Student: What is the starting design, and how does it sit on its target?

Tutor: It is an antibody Fv against a DUF982 domain-containing protein from Mesorhizobium.

Target sequence: MNCDRDGSRHSSSERITPLRRCCLRSQGVAVMRDEQFDIPVTIESERIGRPLAVTRTVQAASLLVDKWPDEKRGPKYRAALKAMMDAMEQRRAVGSARRAFAAAAKEADVFVREGRH

Starting Fv: VH: DVQLQESGPSLVKPSQTLSLTCSVTGDTDSSFYWSWIRKFPGNRLEYMGYVSYSGSTYYNPSLKSRISITRDTSKNQYYLDLNSVTTEDTATYYCANRLGSYWGQGTLVTVSA VL: DIVLTQSPATLSVTPGNSVSLSCRASQSVSGLLHWYQQKSHESPRLLIKYVSIRESGIPSRFSGSGSGTDFTLSINSVETEDFGMYFCQQALERPLTFGGGTKLEIK

A model of the two together, with the target as the first chain:
């Protein structure tokens, strides 16, 4: 959680203080950041046979894009992918994105749990 | 880590089928999508299609009637068949994972009489 | 199909100087925009994923930025090993598409 420390902006669209991303976004420049989930989402793929804890937005996005079966890509999948991108752009709370990812995992029948146990 | 290597003929005659193999080592127990991409003379890249570990496929509509991507999961090998080739199919062919974080070395295939 | 237009087609630079490469999409790609480097006689190498996230092992002199349909790869203090081709790629809609590339060459 970083809000603007000094309120000033660079002469460009970038800011030197990342502290205001939840309140004062760097609008007009898409700066994607890997964010950590507030709690992990554990999924289980039949192919690896063991639970995988998903803890970060880039990890979740990569699973959705690269490893999610095409036949399991329903409405929750699409919402989760958008939610990951929005969170990485600081336009959505990470907890909201994590919940969307958990919903996609339930839709795909790979959900195990949310939380650290 | 994952390593990919393409193999197959470097010369194919027009109207024949181009057949290539991608051998994957390292991460062999995943439901990853494995892709074929080609680079034409002049540096244009074309995404040809992909196959999943479960056998689900996607093909670029520009190649749909000519392309087949298959796999043998016991060998961790992924195959490209491109039918009815012409000289315009001359390119360097790559296999890669869908995210593009791992690429094979590429193999130049020339289609020539 | 989403068309990615890269400019300039060729960029000549003296090592030590900084450059910016442009990629413009025909429609929004929703942050699913990647950059690859391809040196002579090598395979493409993923540099930047999701607009601005460096792939592991990529030097910090490479950075990405952009918004909407307009994206930039920046190379701060170009080194001699950086010369080669640079491609952007969108991963939002099938068919996945690449830009036409920018050749970075020694001035």
């Amino acid at each position: 959680m970083n809000c603007d420390r000094d309120g000033s902006r660079h002469s460009s669209s970038e800011r030197i203080t990342p502290l205001r991303r939840c309140c004062l976004r760097s609008q007009g420049v898409a700066v994607m950041r890997d964010e950590q989930f507030d709690i992990p989402v554990t999924i289980e793929s039949e192919r690896i046979g063991r639970p995988l804890a998903v803890t970060r937005t880039v990890q979740a996005a990569s699973l959705l894009v690269d490893k999610w079966p095409d036949e399991k890509r329903g409405p929750k999948y699409r919402a989760a992918l958008k939610a990951m991108m929005d969170a990485m752009e600081q336009r959505r709370a990470v907890g909201s994105a994590r919940r969307a990812f958990a919903a996609a995992a339930k839709e795909a029948d790979v959900f195990v749990r949310e939380g650290r146990h | 880590d994952v390593q990919l290597q393409e193999s197959g003929p470097s010369l194919v005659k027009p109207s024949q089928t181009l057949s290539l193999t991608c051998s994957v080592t390292g991460d062999t127990d995943s439901s990853f999508y494995w892709s074929w991409i080609r680079k034409f003379p002049g540096n244009r890249l074309e995404y040809m299609g992909y196959v999943s570990y479960s056998g689900s496929t996607y093909y670029n509509p520009s190649l749909k009637s000519r392309i087949s991507i298959t796999r043998d999961t016991s060998k961790n090998q992924y195959y490209l068949d491109l039918n009815s080739v012409t000289t315009e199919d001359t390119a360097t062919y790559y296999c890669a994972n869908r995210l593009g974080s791992y690429w094979g070395q590429g193999t130049l295939v020339t289609v020539s009489a | 199909d989403i068309v990615l237009t890269q400019s300039p087609a060729t960029l000549s630079v003296t090592p030590g100087n900084s450059v910016s490469l442009s990629c413009r999409a025909s429609q929004s790609v929703s942050g699913l925009l990647h950059w690859y480097q391809q040196k002579s006689h090598e395979s493409p190498r993923l540099l930047i994923k999701y607009v601005s996230i460096r792939e592991s092992g990529i030097p910090s002199r490479f950075s990405g930025s952009g918004s909407g349909t307009d994206f930039t790869l920046s190379i701060n203090s170009v080194e001699t090993e950086d010369f080669g081709m640079y491609f952007c790629q969108q991963a939002l809609e099938r068919p996945l598409t690449f830009g036409g590339g920018t050749k970075l060459e020694i001035k």

Numbering is sequential along each chain. Every structure and binding outcome here comes from computation rather than experiment. The heavy chain meets target Arg47 and the stretch from Val65 to Glu71. The light chain covers the target's Ala30 to Arg33 loop and a helical surface including Val58, Leu81, Met85 and Met88.

Student: What happens with tyrosine in place of heavy-chain Phe32 and methionine in place of heavy-chain Tyr33? Phe32 rests on target Lys67, while Tyr33 lies along Lys67 to Asp70 and bonds to the target's backbone.

Tutor: Predicted affinity increases, making this the running best. Tyr32 touches both Asp66 and Lys67, and Met33 keeps the backbone bond to Asp66. Heavy-chain Ser52 and Tyr53 reach target Pro69, and Ser54 bonds to Glu71, although heavy-chain Arg98 loses its salt bridge to Asp70. The loops may settle differently, but this candidate cannot separate the substitutions.

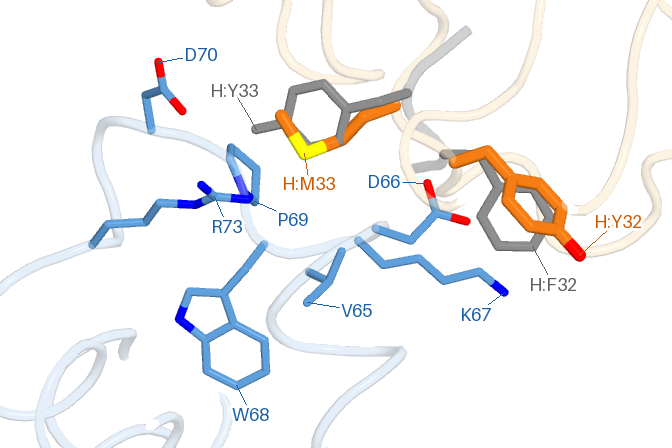
Tyrosine in place of heavy-chain Phe32 and methionine in place of Tyr33, near target Asp66 to Asp70, with old side chains gray, new ones orange and target residues blue. Dashes in these pictures mark polar contacts in a single prediction; only those that persist from model to model count as bonds in the text.

Student: How about aspartate in place of heavy-chain Ser31, which touches target Lys67, and phenylalanine in place of heavy-chain Tyr50, which hydrogen-bonds to Asp70?

Tutor: Predicted affinity decreases sharply, and no reliable complex emerges. Phenylalanine lacks the hydroxyl for that bond, though the new charge could also be responsible.

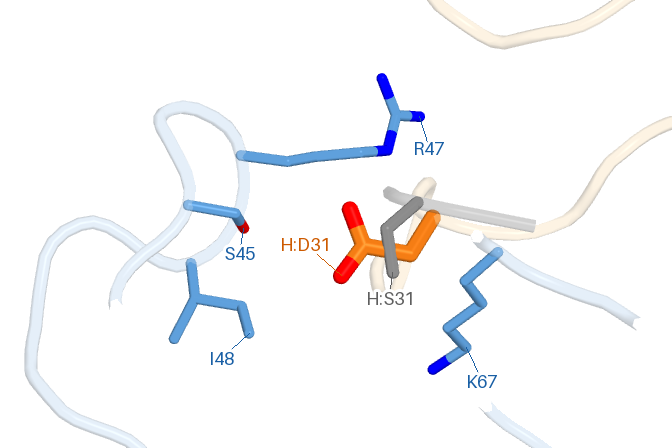
Aspartate in place of heavy-chain Ser31, with target Arg47 and Lys67.

Student: And phenylalanine in place of heavy-chain Tyr58, with aspartate in place of light-chain Gly31? Tyr58 grazes target Asp70, and Gly31 grazes Met32 and Met85.

Tutor: There is a large decrease in predicted affinity, with the binding position uncertain. A carboxylate may sit poorly among methionines, but either substitution could matter.

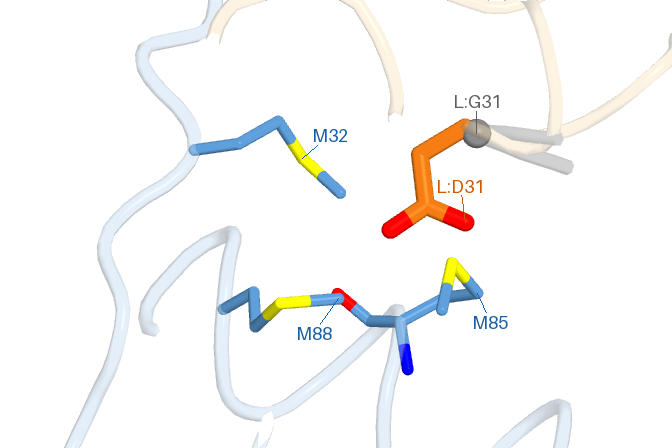
Aspartate in place of light-chain Gly31, overlaid on the earlier pose, with target Met32, Met85 and Met88.

Student: Light-chain Ser30 only brushes target Met85. What does isoleucine in its place do?

Tutor: It increases predicted affinity and joins the running best. Ile30 lies against target Lys82, probably using the nonpolar part of that side chain. Nearby, light-chain Glu93 gains a salt bridge to target Arg78.

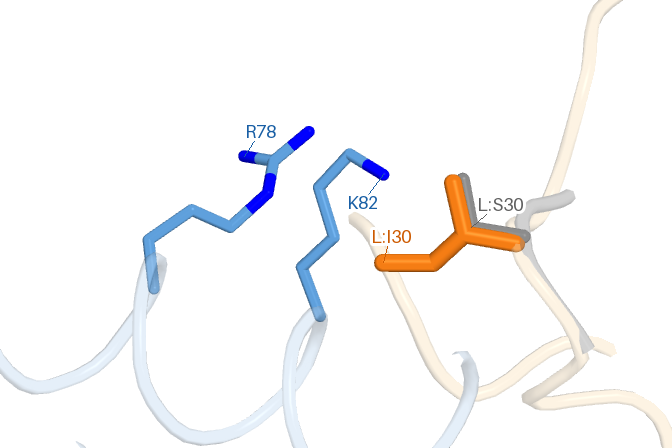
Isoleucine in place of light-chain Ser30, with target Arg78 and Lys82.

Student: What about asparagine in place of heavy-chain Ser52 and valine in place of heavy-chain Ser56? The former serine touches target Pro69, and the latter bonds to Glu71.

Tutor: Predicted affinity decreases. Both new residues only skim the target, and the Arg78 salt bridge disappears. Valine cannot donate a side-chain hydrogen bond to Glu71, which may be part of the cost.

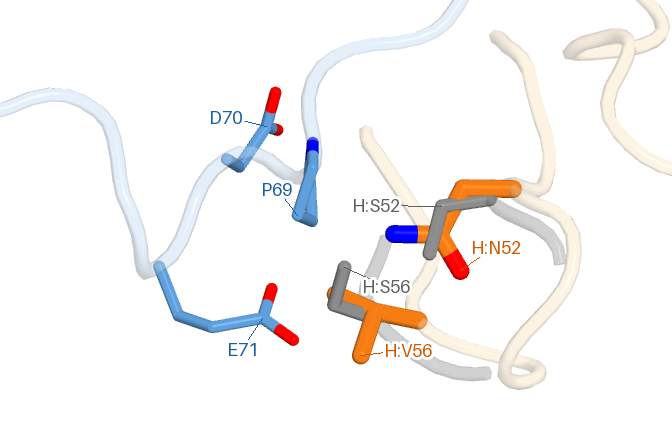
Asparagine in place of heavy-chain Ser52 and valine in place of Ser56, with target Pro69 to Glu71.

Student: Suppose phenylalanine returns in place of heavy-chain Tyr32, which rests against target Asp66 and Lys67?

Tutor: That decreases predicted affinity, so tyrosine stays. Phenylalanine touches the same residues. The hydroxyl seems useful in this polar setting, but the contacts do not show why.

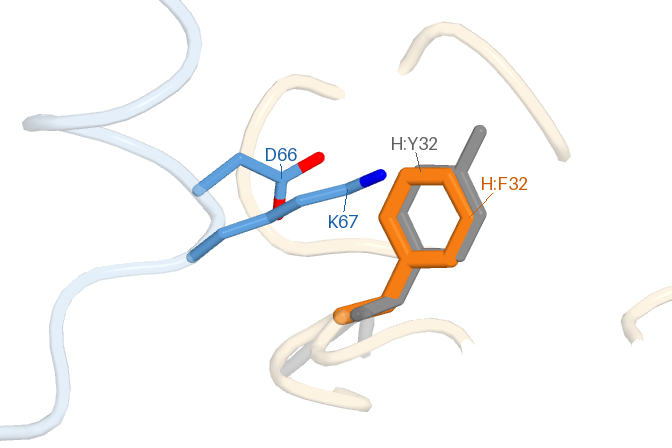
Phenylalanine in place of heavy-chain Tyr32, with target Asp66 and Lys67.

Student: Light-chain Tyr50 contacts target Val58, Ala61, Met85 and Met88 and bonds to Ser62. How does glutamine fare in its place?

Tutor: Predicted affinity decreases steeply, leaving no dependable pose. Glutamine can form hydrogen bonds, but probably cannot cover this nonpolar patch as a ring does.

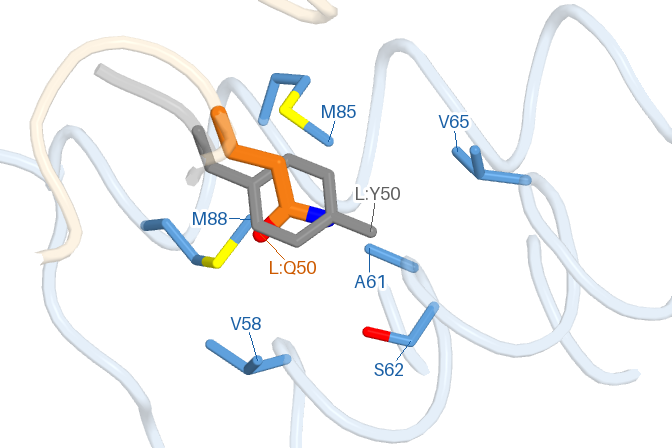
Glutamine in place of light-chain Tyr50, with target Val58, Ala61, Ser62, Met85 and Met88.

Student: What of valine in place of heavy-chain Tyr32, against target Asp66 and Lys67, plus threonine in place of light-chain Ser52, which touches Met32 and bonds to its backbone?

Tutor: The pair brings a large decrease in predicted affinity and no trustworthy placement. Valine removes the ring and hydroxyl, while threonine's extra methyl might crowd the target loop. Their effects cannot be separated.

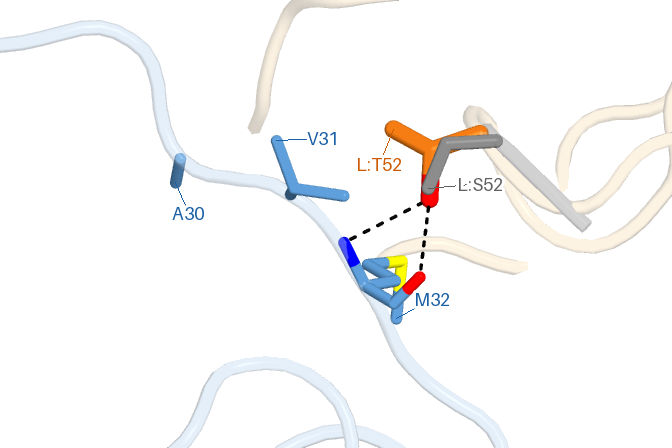
Threonine in place of light-chain Ser52, with target Ala30 to Met32.

Student: And tryptophan in place of light-chain Gly31, which is in faint contact with target Met32 and Met85?

Tutor: Predicted affinity decreases greatly, and the pose becomes uncertain. Since the candidate with aspartate here also suffered, the position may lack room for a large side chain or need glycine's backbone flexibility.

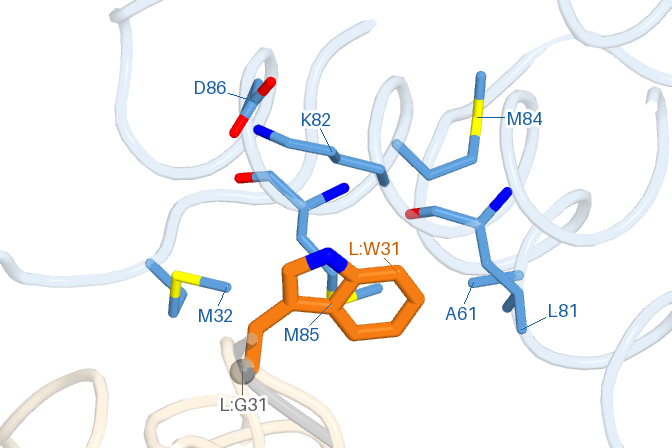
Tryptophan in place of light-chain Gly31, overlaid on the earlier pose, with target Met32, Leu81 and Met85.

Student: Light-chain Ile53 nestles against target Met32, Arg33 and Val58. What follows from asparagine in its place?

Tutor: A large decrease in predicted affinity. Asparagine keeps Val58 but loses Met32 and Arg33. Isoleucine's nonpolar bulk probably helps span the target's loop and helix.

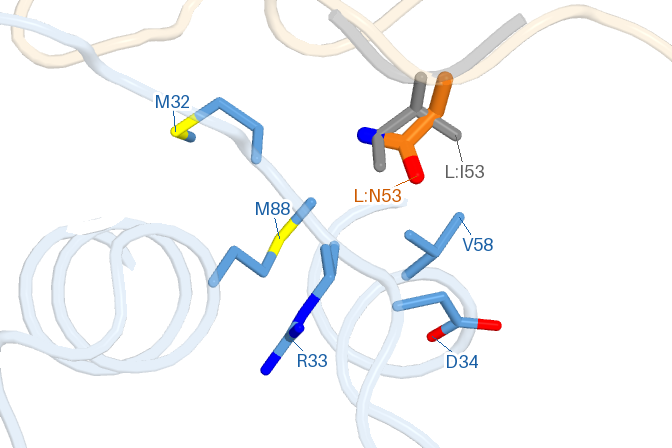
Asparagine in place of light-chain Ile53, with target Met32, Arg33 and Val58.

Student: What about serine in place of light-chain Ala91, which has no consistent target contact?

Tutor: Predicted affinity increases, and the running best takes up Ser91. It just brushes target Val65, which heavy-chain Leu99 now contacts too. Serine may help position the neighboring loop, though the contacts leave the reason unclear.

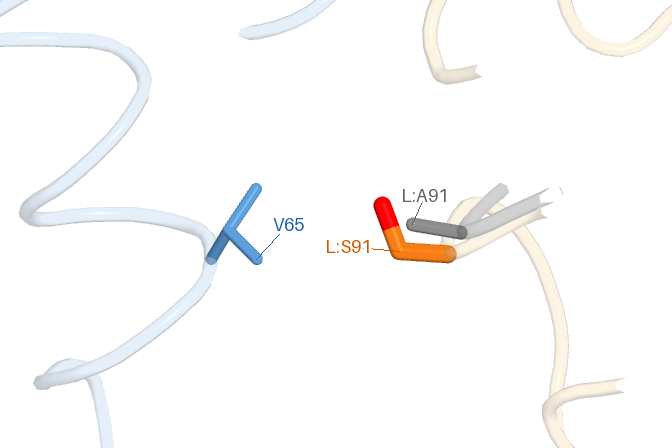
Serine in place of light-chain Ala91, with target Val65.

Student: How about lysine in place of light-chain Arg94 and aspartate in place of light-chain Leu96? Arg94 forms a salt bridge with target Asp70, while Leu96 makes no lasting contact.

Tutor: Together they increase predicted affinity, so both carry forward. Lys94 keeps the bridge, despite lying near positive target Arg73, and Asp96 stays off the target. Heavy-chain Arg98 now leans on Val65, while Leu99 shifts toward Ser62. The benefit may be indirect, and neither substitution can be credited alone.

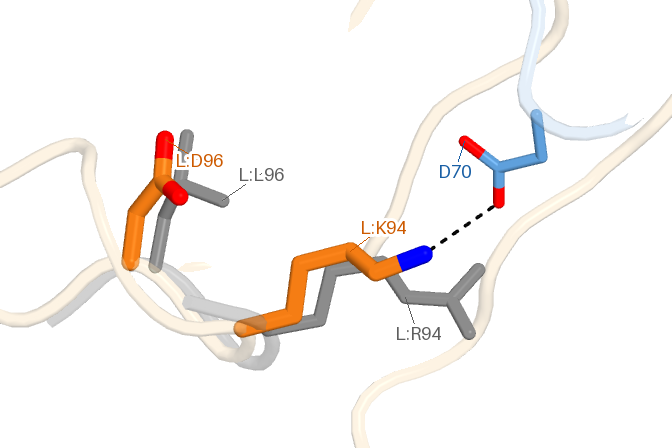
Lysine in place of light-chain Arg94 and aspartate in place of Leu96, with target Asp70.

Student: Heavy-chain Arg98 bonds to the backbone of target Val65, bonds to Asp66 through its own backbone, and sits near Arg73. What does isoleucine do in its place?

Tutor: Predicted affinity is about unchanged, so arginine stays. Isoleucine keeps the Asp66 bond and loses Val65, which heavy-chain Leu99 picks up. Relief from charge repulsion with Arg73 may offset the loss.

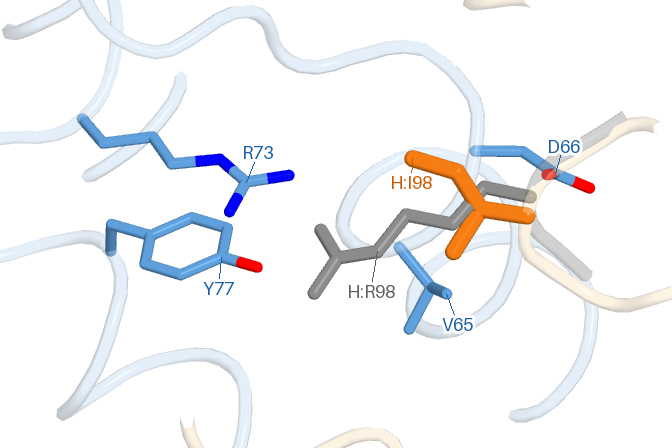
Isoleucine in place of heavy-chain Arg98, with target Val65, Asp66 and Arg73.

Student: And proline in place of heavy-chain Ser56, which hydrogen-bonds to target Glu71?

Tutor: Here predicted affinity decreases. Proline touches Glu71 without bonding to it. Valine also lacked that bond, suggesting the serine hydroxyl matters.

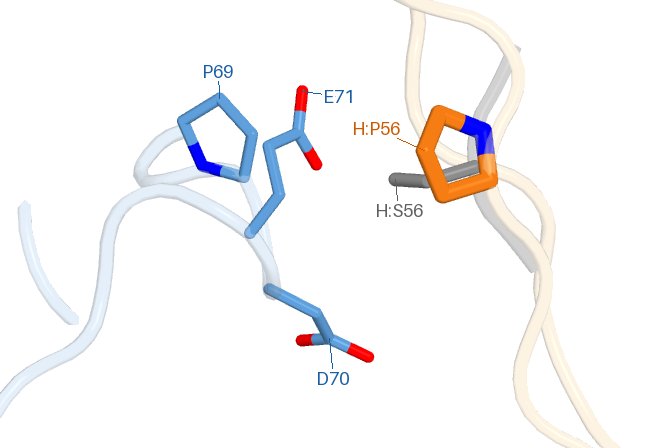
Proline in place of heavy-chain Ser56, with target Pro69 to Glu71.

Student: What about histidine in place of heavy-chain Asn97, which bonds to target Asp66, and tryptophan in place of light-chain Leu92, which touches Arg78?

Tutor: Predicted affinity holds roughly level, and neither is kept. Histidine loses Asp66, while tryptophan reaches Leu81 as well as Arg78. A loss and a gain may cancel.

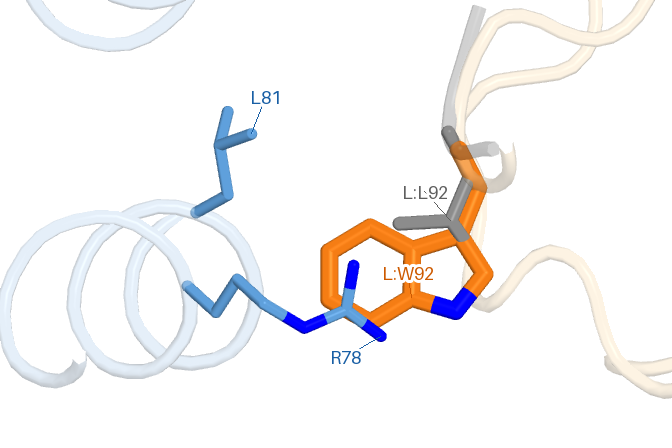
Tryptophan in place of light-chain Leu92, with target Arg78 and Leu81.

Student: Which design is best overall?

Tutor: The one carrying heavy-chain Tyr32 and Met33 with light-chain Ile30, Ser91, Lys94 and Asp96. Its predicted affinity is far above the start's, and its interface is modelled with confidence.

Final Fv: VH: DVQLQESGPSLVKPSQTLSLTCSVTGDTDSSYMWSWIRKFPGNRLEYMGYVSYSGSTYYNPSLKSRISITRDTSKNQYYLDLNSVTTEDTATYYCANRLGSYWGQGTLVTVSA VL: DIVLTQSPATLSVTPGNSVSLSCRASQSVIGLLHWYQQKSHESPRLLIKYVSIRESGIPSRFSGSGSGTDFTLSINSVETEDFGMYFCQQSLEKPDTFGGGTKLEIK

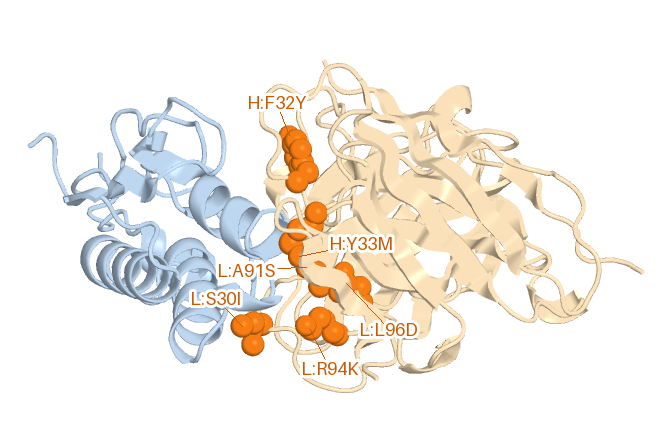
The final complex, with the target pale blue, the binder pale orange and side chains that differ from the start as orange spheres.

Student: So what does this target want from a binder?

Tutor: The predictions favor nonpolar cover from the light chain: tyrosine at 50 over the target's Val58 and Met85 patch, isoleucine at 53 against Met32, and isoleucine at 30 against Lys82. They also favor light-chain serine at 91.

Along target Asp66 to Glu71, they favor polar partners, notably heavy-chain Tyr32 and Ser56. The best design also bonds to Asp66 through the backbone of heavy-chain Met33, and meets Asp70 with heavy-chain Tyr50 and light-chain Lys94. Heavy-chain position 98 appears more tolerant.

The predictions argue against bulk at light-chain Gly31, polar amides at light-chain 50 and 53, and removing the hydroxyls at heavy-chain 32 and 56.